# Reshaping an antibody's grip on a DciA family protein

The binder here covers a mostly helical surface on a DciA family protein from Ottowia thiooxydans: greasy side chains on neighboring helices, edged by charged residues and a short loop. The binder is an antibody Fv, one heavy-chain and one light-chain variable domain. Everything said here about structure and binding comes from computation; none of it has been measured in a laboratory.

Target sequence: MQTYRRSTSVSLLQAVEGAPTLSHLSHLASQSAVRLALIRPLMPKLLQAAVQAGALEEGSWCLLVPNSAAAAKLRQMTPSLLEVLQARGHPVEKLRIKIITTTGQPGFRR

Starting design: VH: EVQLVESGGGLVQPGRSLRLSCAASGFTISNHFMHWVRQAPGKGLEWVSGINLPVGNTDYADSVKGRFTISRDNAKNSLYLQMNSLRAEDTALYYCAKITLSGSSKDYYSFYWGQGTLVTVSS VL: DIQMTQSPSSLSASVGDRVTITCRASQSIDYFLNWFQHKPGKAPKLLIYGASRLQSGVPSRFSGSGSGTDFTLTISSLQPEDFATYYCQQDMDLQQVTFGQGTKLEIK

Co-folded model of the target and the binder:
Amino acid sequence: MQTYRRSTSVSLLQAVEGAPTLSHLSHLASQSAVRLALIRPLMPKLLQAAVQAGALEEGSWCLLVPNSAAAAKLRQMTPSLLEVLQARGHPVEKLRIKIITTTGQPGFRR
Amino acid sequence: EVQLVESGGGLVQPGRSLRLSCAASGFTISNHFMHWVRQAPGKGLEWVSGINLPVGNTDYADSVKGRFTISRDNAKNSLYLQMNSLRAEDTALYYCAKITLSGSSKDYYSFYWGQGTLVTVSS
Amino acid sequence: DIQMTQSPSSLSASVGDRVTITCRASQSIDYFLNWFQHKPGKAPKLLIYGASRLQSGVPSRFSGSGSGTDFTLTISSLQPEDFATYYCQQDMDLQQVTFGQGTKLEIK
């Protein structure tokens, strides 16, 4: 199990039950969001608006895009994006790109 | 060895244009983050413009947006700053700068500067 | 836009003194804060990157600390060559960096 949990803010979450799991998921979500914040400005403008942070697990990081054209552009950039993440202290061993569509759900984009 | 050499500075009247060049050697500019940074007399360092060379995205300080354009010529390994509608407050020493990210050297991050080229905007 | 505020604006000190310069960001920049030394007639020189990582070739008397919005550069024992202007600079966005206004360190 991870050894990095426990903080003042985490104590409230632990009181709710499942706090180590909630704290771990919150940390992973934060680490995914930081990684996207580092590389989003480096993307073409249309991709910046469309890309979303996905799961980060054991060095594998997922990015979510709305269509195959966006996925192709992001895939072309992957080597340079991974280099930036490495240099900024947030390395990723593998980048996965997942296409998420909003079929049948007007007004949703996540 | 990384070297950045700025040129194209000089004395110009307000409202005129000037183009600065930054000749790069010791690396290929197409895979880096490059910037123009200026220092007005008696003032601090002010970021002017930046470019992500792999993608071509550009950004500008509000004070120069719409008047200045950052660009590159990969064949000449050079970065440019086209400065239009120059104003007295654009008077400064202009530096070309480069951010290098590497996972294989003793530093994962380096920031290189040229020696600067002086632009004076005066009637 | 992230604004960087340095304190103090100027500082007088003697050789051998311990010097501390602070930098505050208008919003969290995590650890993405660099420190530069700038002497008249020279190009700026990177001292510290990532808030606390010493650039190769920079003397160990320089150190950096902080995260989020509050950062500190410390010179543990001031040397004659350390009289210069010091800048903090954020690069959370590598295409759009922002400098503090500078701290001029003068000999007393």

Numbering runs sequentially along each chain, not by an antibody scheme. At the start, heavy-chain F33 and L101 sit against target L42, V84 and A87. Heavy-chain V55 rests on target P44, while N57 hydrogen-bonds to the backbone of target P41 and M43. On the light chain, F32 covers target L38 and R88, D91 forms a salt bridge with R88, D93 packs against P41, and L94 lies on R88.

Each variant below is compared with the running best, which changes only when a variant comes out ahead.

## Heavy-chain F33Y and N57G

What happens when F33 gains a hydroxyl and N57 loses its side chain?

Prediction: the variant comes out behind, and the starting design stays the running best. F33 packs on target L42 and V84, and N57 bonds to the backbone of P41 and M43. The variant's own pose is too uncertain to read new contacts. Glycine has no side chain to replace the asparagine's hydrogen bonds, which probably hurts, though F33Y may contribute.

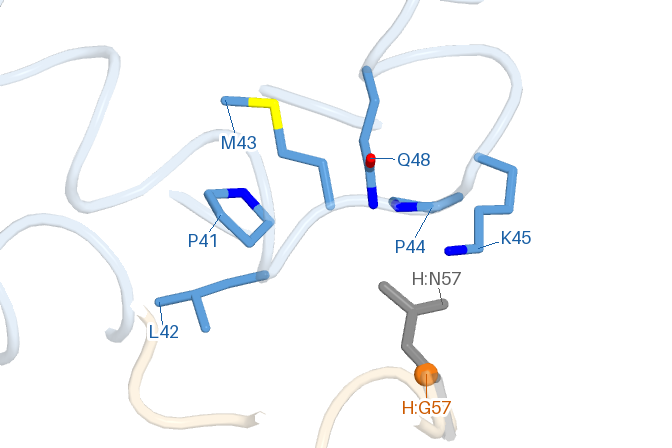
Heavy-chain N57G near target P41, L42, M43, P44, K45 and Q48, laid onto the earlier pose; old side chain gray, new one orange, target residues blue. Only one of the repeated predictions is pictured each time, with dashes for its possible hydrogen bonds; the description keeps to bonds found in a majority of the models.

## Heavy-chain L53Y with light-chain Q95G

L53 has no steady target contact, and light-chain Q95 only grazes target P41 and L42. Does changing both matter?

Prediction: predicted affinity is much higher, and this variant becomes the running best. Y53 now lightly touches target L42, S80 and E83, and neighboring heavy-chain P54 packs on M77. G95 touches nothing steadily, and heavy-chain N52 loses a hydrogen bond to the backbone of L42. Tyrosine, part aromatic and part polar, plausibly suits this mixed patch, but such light contacts don't explain so large a gain.

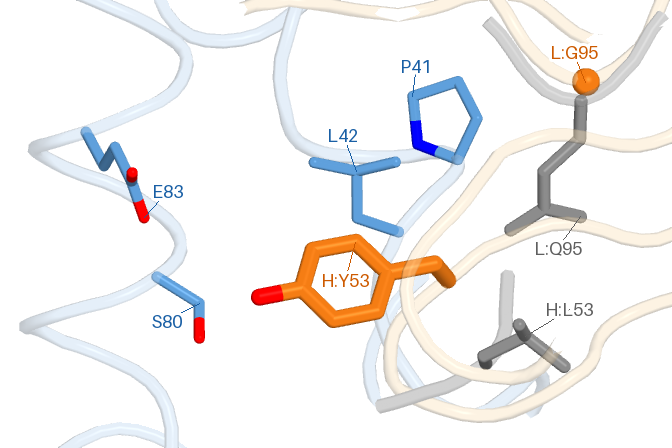
Heavy-chain L53Y and light-chain Q95G, with target P41, L42, S80 and E83.

## Heavy-chain L101S with light-chain L94V

Can two leucines at the interface be trimmed?

Prediction: the calculation disfavors it, and the running best stays. L101 packs on target V84, A87 and R88; S101 merely grazes R88. Light-chain V94 leaves R88 for P41. Some contacts appear elsewhere, including light-chain F32 on H90, while heavy-chain V55 loses M77 and light-chain D93 loses P41. Serine is probably too small and polar to replace leucine against this greasy helix face, though L94V may share the blame.

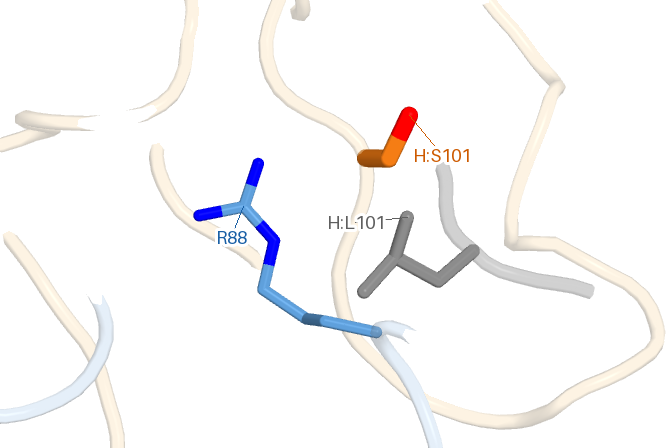
Heavy-chain L101S beside target R88, with the old binder laid onto the new pose.

## Heavy-chain N57T with light-chain D30G and D93S

Is a smaller polar residue enough at N57, with two light-chain aspartates also removed?

Prediction: the variant falls far behind, and the running best is unchanged. Before the changes, N57 bonds to the backbone of target P41 and M43 and packs on K45, D30 hydrogen-bonds to H90, and D93 packs on P41. No trustworthy pose shows what replaces them. Three contacting side chains change at once; losing the asparagine's amide is one plausible cost.

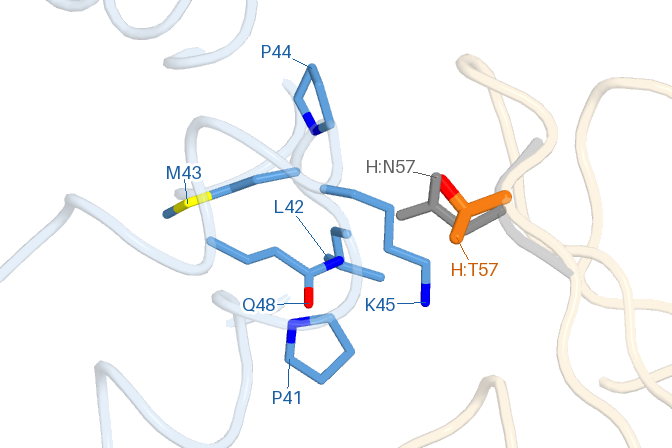
Heavy-chain N57T laid onto the earlier pose, with target P41, L42, M43, P44, K45 and Q48.

## Heavy-chain N57L with light-chain D30H and Y31L

What if N57 becomes greasy, while D30 becomes histidine and Y31 loses its ring?

Prediction: predicted affinity is far lower, so the running best holds. N57 keeps its role at the backbone of target P41 and M43, D30 bonds to H90, and Y31 bonds to the backbone of R88. The new pose is unreliable. Leucine cannot form side-chain hydrogen bonds, a likely handicap at both position 57 and position 31, but the shares can't be separated.

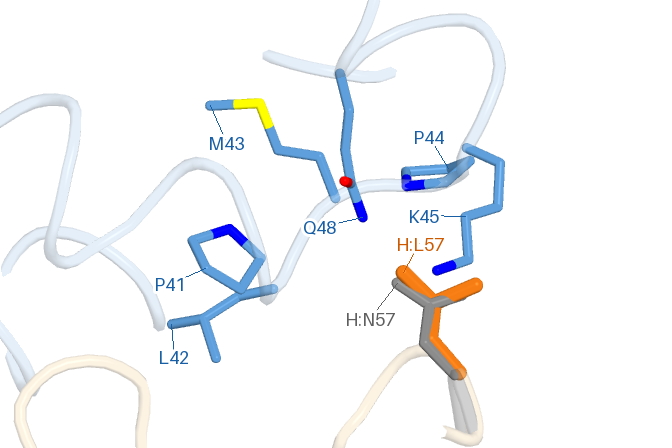
Heavy-chain N57L laid onto the earlier pose, with target P41, L42, M43, P44, K45 and Q48.

## Light-chain F32V and D93P

Does the light chain need an aromatic ring at 32 and an aspartate at 93?

Prediction: this variant comes out behind, leaving the running best in place. F32 packs on target L38 and R88, but V32 only brushes them. D93 packs on P41; P93 makes fainter contact with P41 and A37. Heavy-chain V55 also loses M77. Valine is smaller than phenylalanine and has no ring, which fits the weaker coverage.

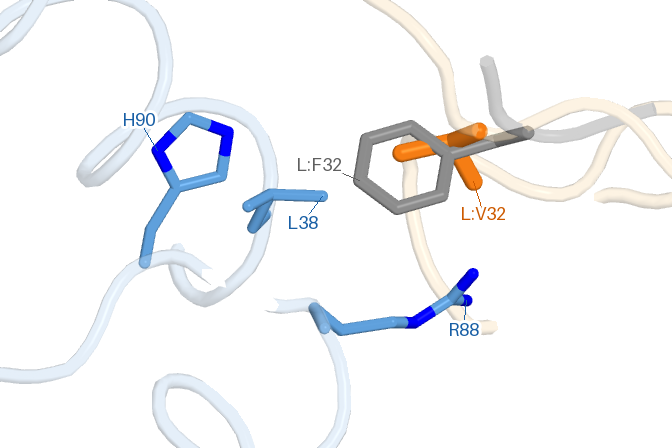
Light-chain F32V, with target L38, R88 and H90.

## Light-chain D30L, Y31M and F32Y

Can three neighboring residues in the first light-chain loop be rebuilt together?

Prediction: the variant is favored by the calculation and becomes the running best. L30 gives up D30's hydrogen bond to target H90 and packs on V34. M31 loses Y31's bond to the backbone of R88, but Y32 now makes one there while still packing on L38 and R88. Heavy-chain P54 also gains S80. The likely benefit is a ring that keeps its packing and adds a hydroxyl, although the three changes aren't tested apart.

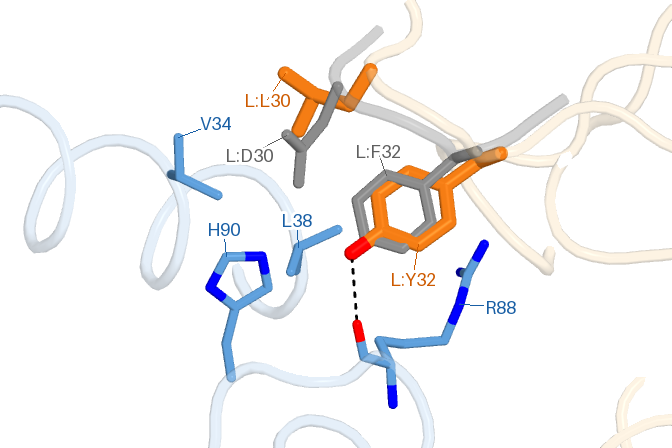
Light-chain F32Y and D30L, with target V34, L38, R88 and H90.

## Heavy-chain F33Y and P54F with light-chain M92D

How does the interface take a hydroxyl at 33, a large ring at 54 and a negative charge at light-chain 92?

Prediction: it ranks far behind, and the running best stays. F33 packs on target L42, P54 on M77 and S80, and M92 lightly touches A37, L38 and R88. The variant has no dependable pose. Phenylalanine is much bulkier than proline and may not fit where P54 sits, but that remains a guess among three changes.

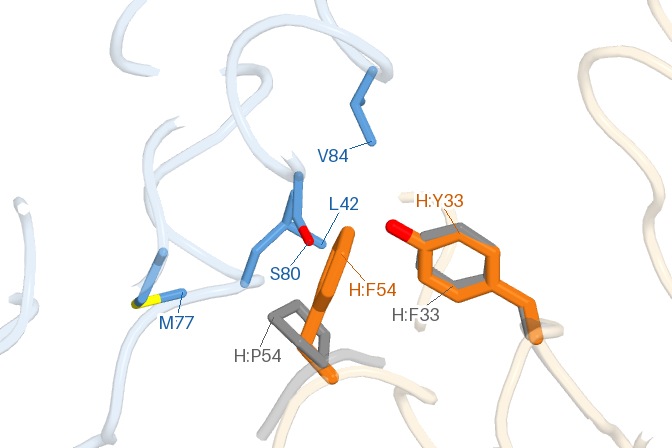
Heavy-chain P54F and F33Y laid onto the earlier pose, with target L42, M77, S80 and V84.

## Heavy-chain V55I and L101K with light-chain L94M

Can a lysine at 101 pair with an acidic target residue while 55 and 94 stay greasy?

Prediction: predicted affinity is much lower, and the running best is kept. The contacts look good: I55 reaches target L42, M43, P44 and M77, K101 forms a salt bridge with E83 and still packs on A87, and M94 stays on R88. Heavy-chain Y109 even gains A87 and R88. These contacts don't explain the drop; putting a charge in leucine's greasy setting is one possible cost.

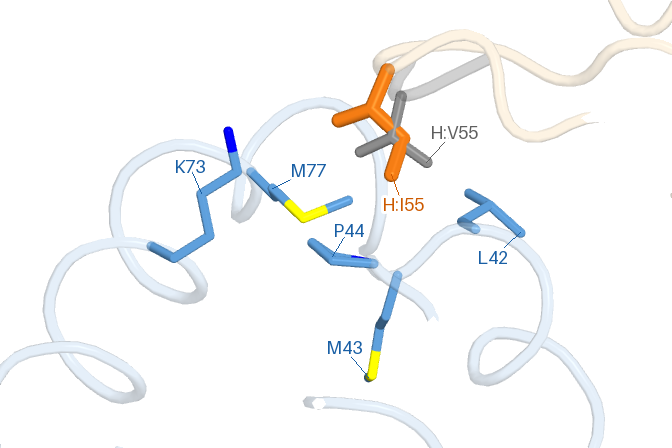
Heavy-chain V55I, with target L42, M43, P44, K73 and M77.

## Heavy-chain V55I with light-chain Q96L

What does V55I do beside a change at Q96, which has no steady target contact?

Prediction: the two designs come out about level, so the running best stays as it was. I55 packs on target L42, M43 and P44 but no longer on M77, and L96 still makes no steady contact. Heavy-chain Y53 gains S80 and L101 gains R88. Isoleucine is only slightly larger than valine and equally greasy, in keeping with a small net effect.

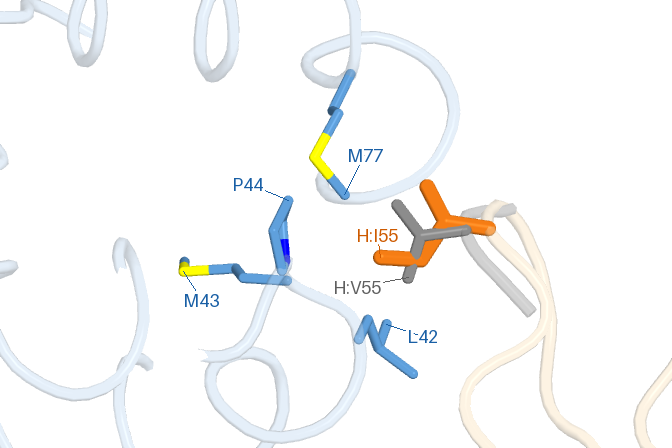
Heavy-chain V55I, with target L42, M43, P44 and M77.

## Heavy-chain Y53W and P54V

Would a bigger ring at 53 and a more flexible backbone at 54 improve the heavy-chain tip?

Prediction: the variant comes out behind, and the running best remains. Y53 grazes target L42 and V84, whereas W53 packs on S80. V54 keeps S80 and gains L42 but gives up M77, and heavy-chain N52 loses its bond to the backbone of P41. Contacts are traded more than lost, so they explain the result only in part.

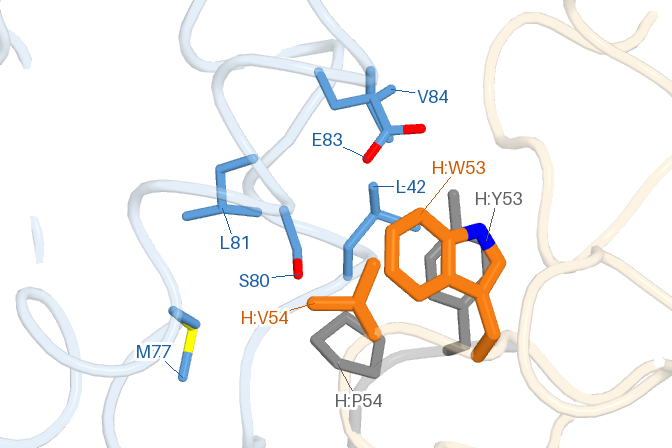
Heavy-chain P54V and Y53W, with target L42, M77, S80, L81, E83 and V84.

## Heavy-chain N52S and N57D with light-chain D93W

Can N57 become acidic near target K45, with N52 shortened and D93 made aromatic?

Prediction: the calculation strongly disfavors it, and the running best holds. N52 bonds to the backbone of target P41, N57 to that of P41 and M43, and D93 packs on P41, so all three changes crowd around one stretch. The pose is not reliable enough to show what follows. Aspartate lacks asparagine's amide, and any attraction to K45 evidently doesn't rescue the set.

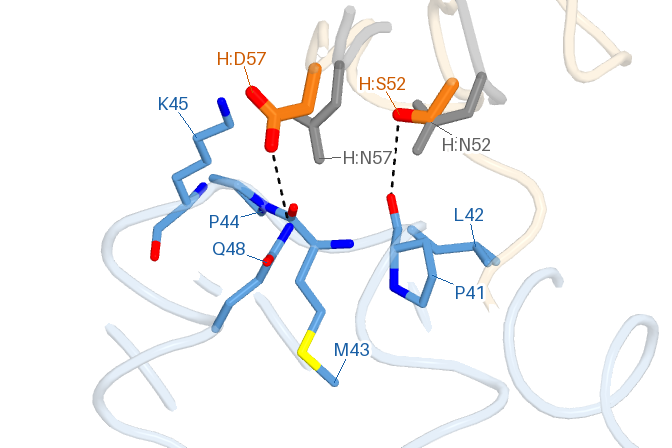
Heavy-chain N57D and N52S, with target P41, L42, M43, P44, K45 and Q48.

## Heavy-chain N52I and V55I with light-chain M31N

What if N52 swaps its hydrogen bond for a greasy side chain, alongside V55I and M31N?

Prediction: it comes out ahead and becomes the running best. I52 loses the bond to the backbone of target P41 and lightly touches P41 and L42. I55 packs on M43, P44 and M77, and N31 has no steady contact. Heavy-chain Y53 now bonds to S80 and packs on S80 and V84, though F33 loses L42 and L101 loses V84. Y53's firmer hold may outweigh those losses, but no single change earns the credit.

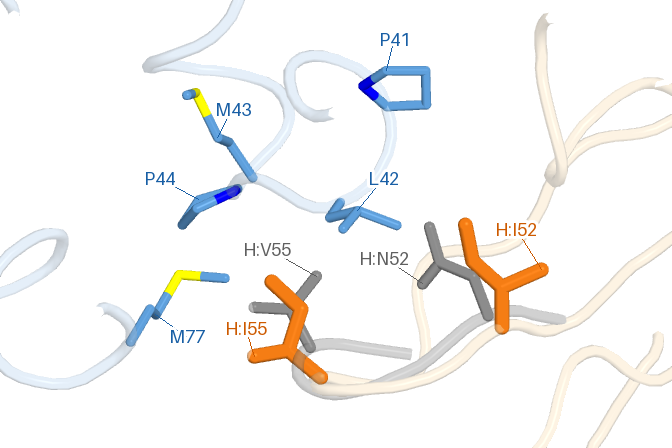
Heavy-chain V55I and N52I, with target P41, L42, M43, P44 and M77.

## Heavy-chain Y53W and P54N with light-chain Y32P

Are the two tyrosines and the proline replaceable?

Prediction: predicted affinity drops sharply, and the running best stays. Y53 bonds to target S80 and E83 and packs on S80 and V84; P54 packs on L42, M77 and S80; Y32 covers L38 and R88 and bonds to H90 and the backbone of R88. No credible pose emerges for the variant. Proline has neither the ring nor the hydroxyl of Y32, a probable part of the loss.

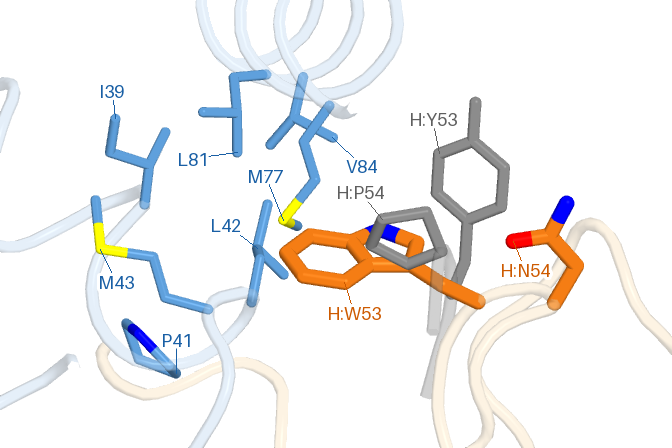
Heavy-chain Y53W and P54N laid onto the earlier pose, with target I39, P41, L42, M43, M77, L81 and V84.

## Heavy-chain N57T with light-chain D93Y

Can threonine serve at 57 when D93 becomes a tyrosine?

Prediction: the variant ranks far behind, so the running best is unchanged. T57 still hydrogen-bonds to the target backbone, now at L42 and M43 instead of P41 and M43, and Y93 still packs on P41. The contacts look similar, and they don't explain such a large fall.

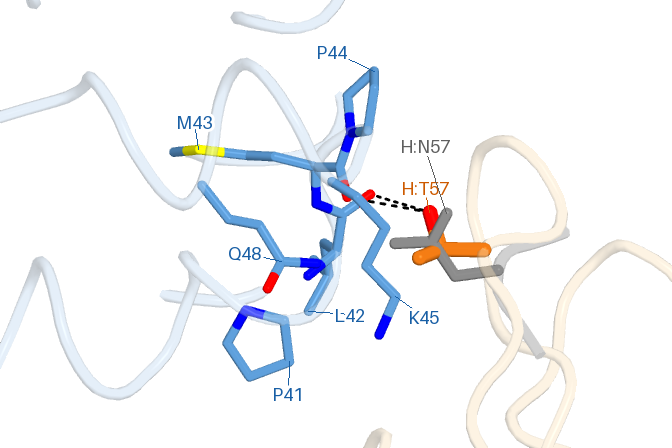
Heavy-chain N57T, with target P41, L42, M43, P44, K45 and Q48.

## Heavy-chain N57Y with light-chain L30E and L94W

What do a large ring at 57, a charge at 30 and a larger ring at 94 do?

Prediction: the calculation strongly disfavors this variant, and the running best is retained. N57 bonds to the backbone of target P41 and M43, L30 packs on V34, and L94 packs on R88. The replacements have no dependable pose. A charged glutamate is a poor match for greasy V34, which may be one cost among three.

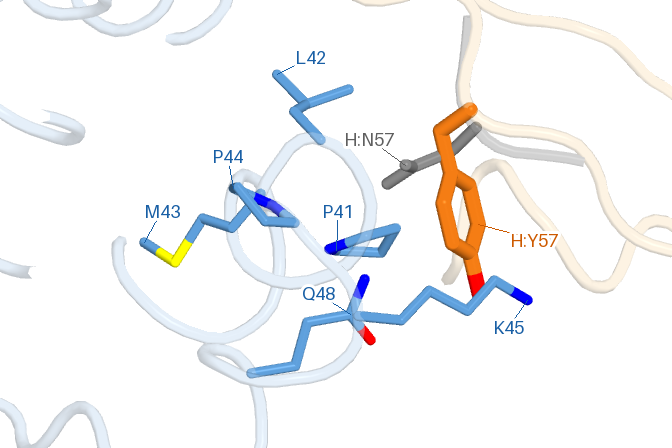
Heavy-chain N57Y laid onto the earlier pose, with target P41, L42, M43, P44, K45 and Q48.

## Light-chain L30Y, Y32R and D93S

Can the light chain trade its tyrosine at 32 for a positive charge, with 30 and 93 also changed?

Prediction: it falls far behind, and the running best stands. The binder settles in a different pose: Y30 packs on target A29 and A33, R32 on A33 and V34, and S93 only skims A37, R40 and P41. Y32's contacts with L38, R88 and H90 are gone. Arginine would meet target R88 with like charge, a plausible reason for the shift.

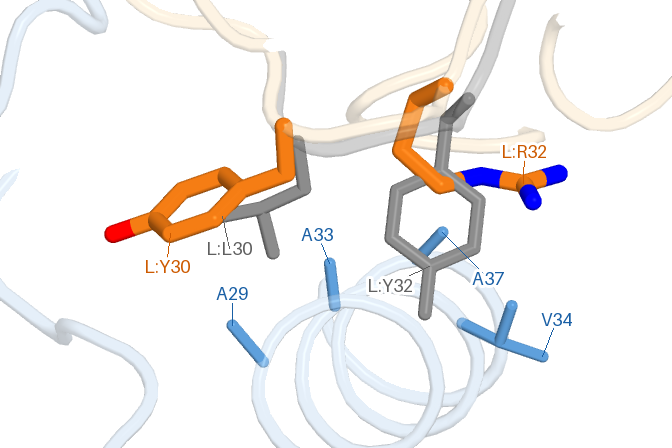
Light-chain Y32R and L30Y, with the old binder laid onto the new pose and target A29, A33, V34 and A37.

## The final design

The overall best is the variant that brought in heavy-chain N52I and V55I with light-chain M31N. It also carries heavy-chain L53Y and light-chain Q95G, D30L and F32Y, and its predicted affinity is far higher than the starting design's.

Final design: VH: EVQLVESGGGLVQPGRSLRLSCAASGFTISNHFMHWVRQAPGKGLEWVSGIIYPIGNTDYADSVKGRFTISRDNAKNSLYLQMNSLRAEDTALYYCAKITLSGSSKDYYSFYWGQGTLVTVSS VL: DIQMTQSPSSLSASVGDRVTITCRASQSILNYLNWFQHKPGKAPKLLIYGASRLQSGVPSRFSGSGSGTDFTLTISSLQPEDFATYYCQQDMDLGQVTFGQGTKLEIK

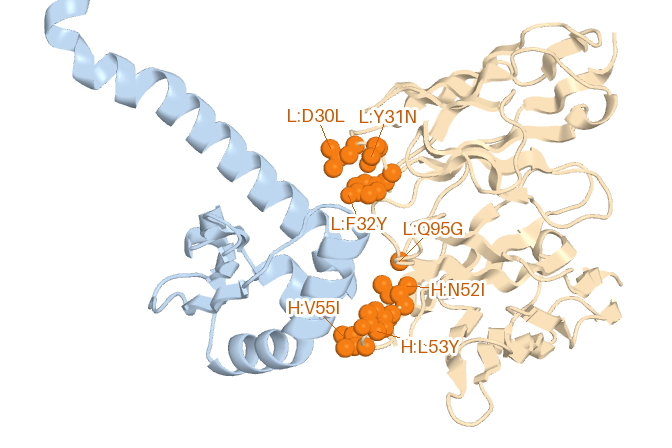
The whole final complex, target pale blue and binder pale orange, with side chains that differ from the start as orange spheres.

## What this target wants from a binder

The predictions favor a heavy chain that covers target L42, M77, S80 and V84 with a tyrosine at 53 and a proline at 54. Tryptophan at 53 falls behind twice, each time alongside a change at 54. Position 55 wants a greasy side chain, and valine and isoleucine both serve. Position 52 accepts isoleucine in the best design, so its original hydrogen bond is not essential.

Heavy-chain N57 is the position to leave alone. Glycine, threonine, leucine, aspartate and tyrosine all come out behind, always with other changes, and even a threonine that keeps backbone bonds doesn't help. Keep L101 greasy too: serine and lysine both sit in disfavored sets. F33Y also appears only in sets that fall behind.

On the light chain, position 32 wants an aromatic ring, preferably tyrosine, against target L38 and R88; valine, proline and arginine all lose ground in their sets. Leucine at 30 suits target V34, while D91 answers the positive charge of R88. Every set that replaces D93 or L94 is disfavored, so both are best kept. Position 31 makes no steady contact in the final design and looks more tolerant.

Above all, avoid disturbing N57, placing charge against the greasy patches, or adding positive charge near R88. Because the changes always came in groups, these remain predicted tendencies, not isolated effects.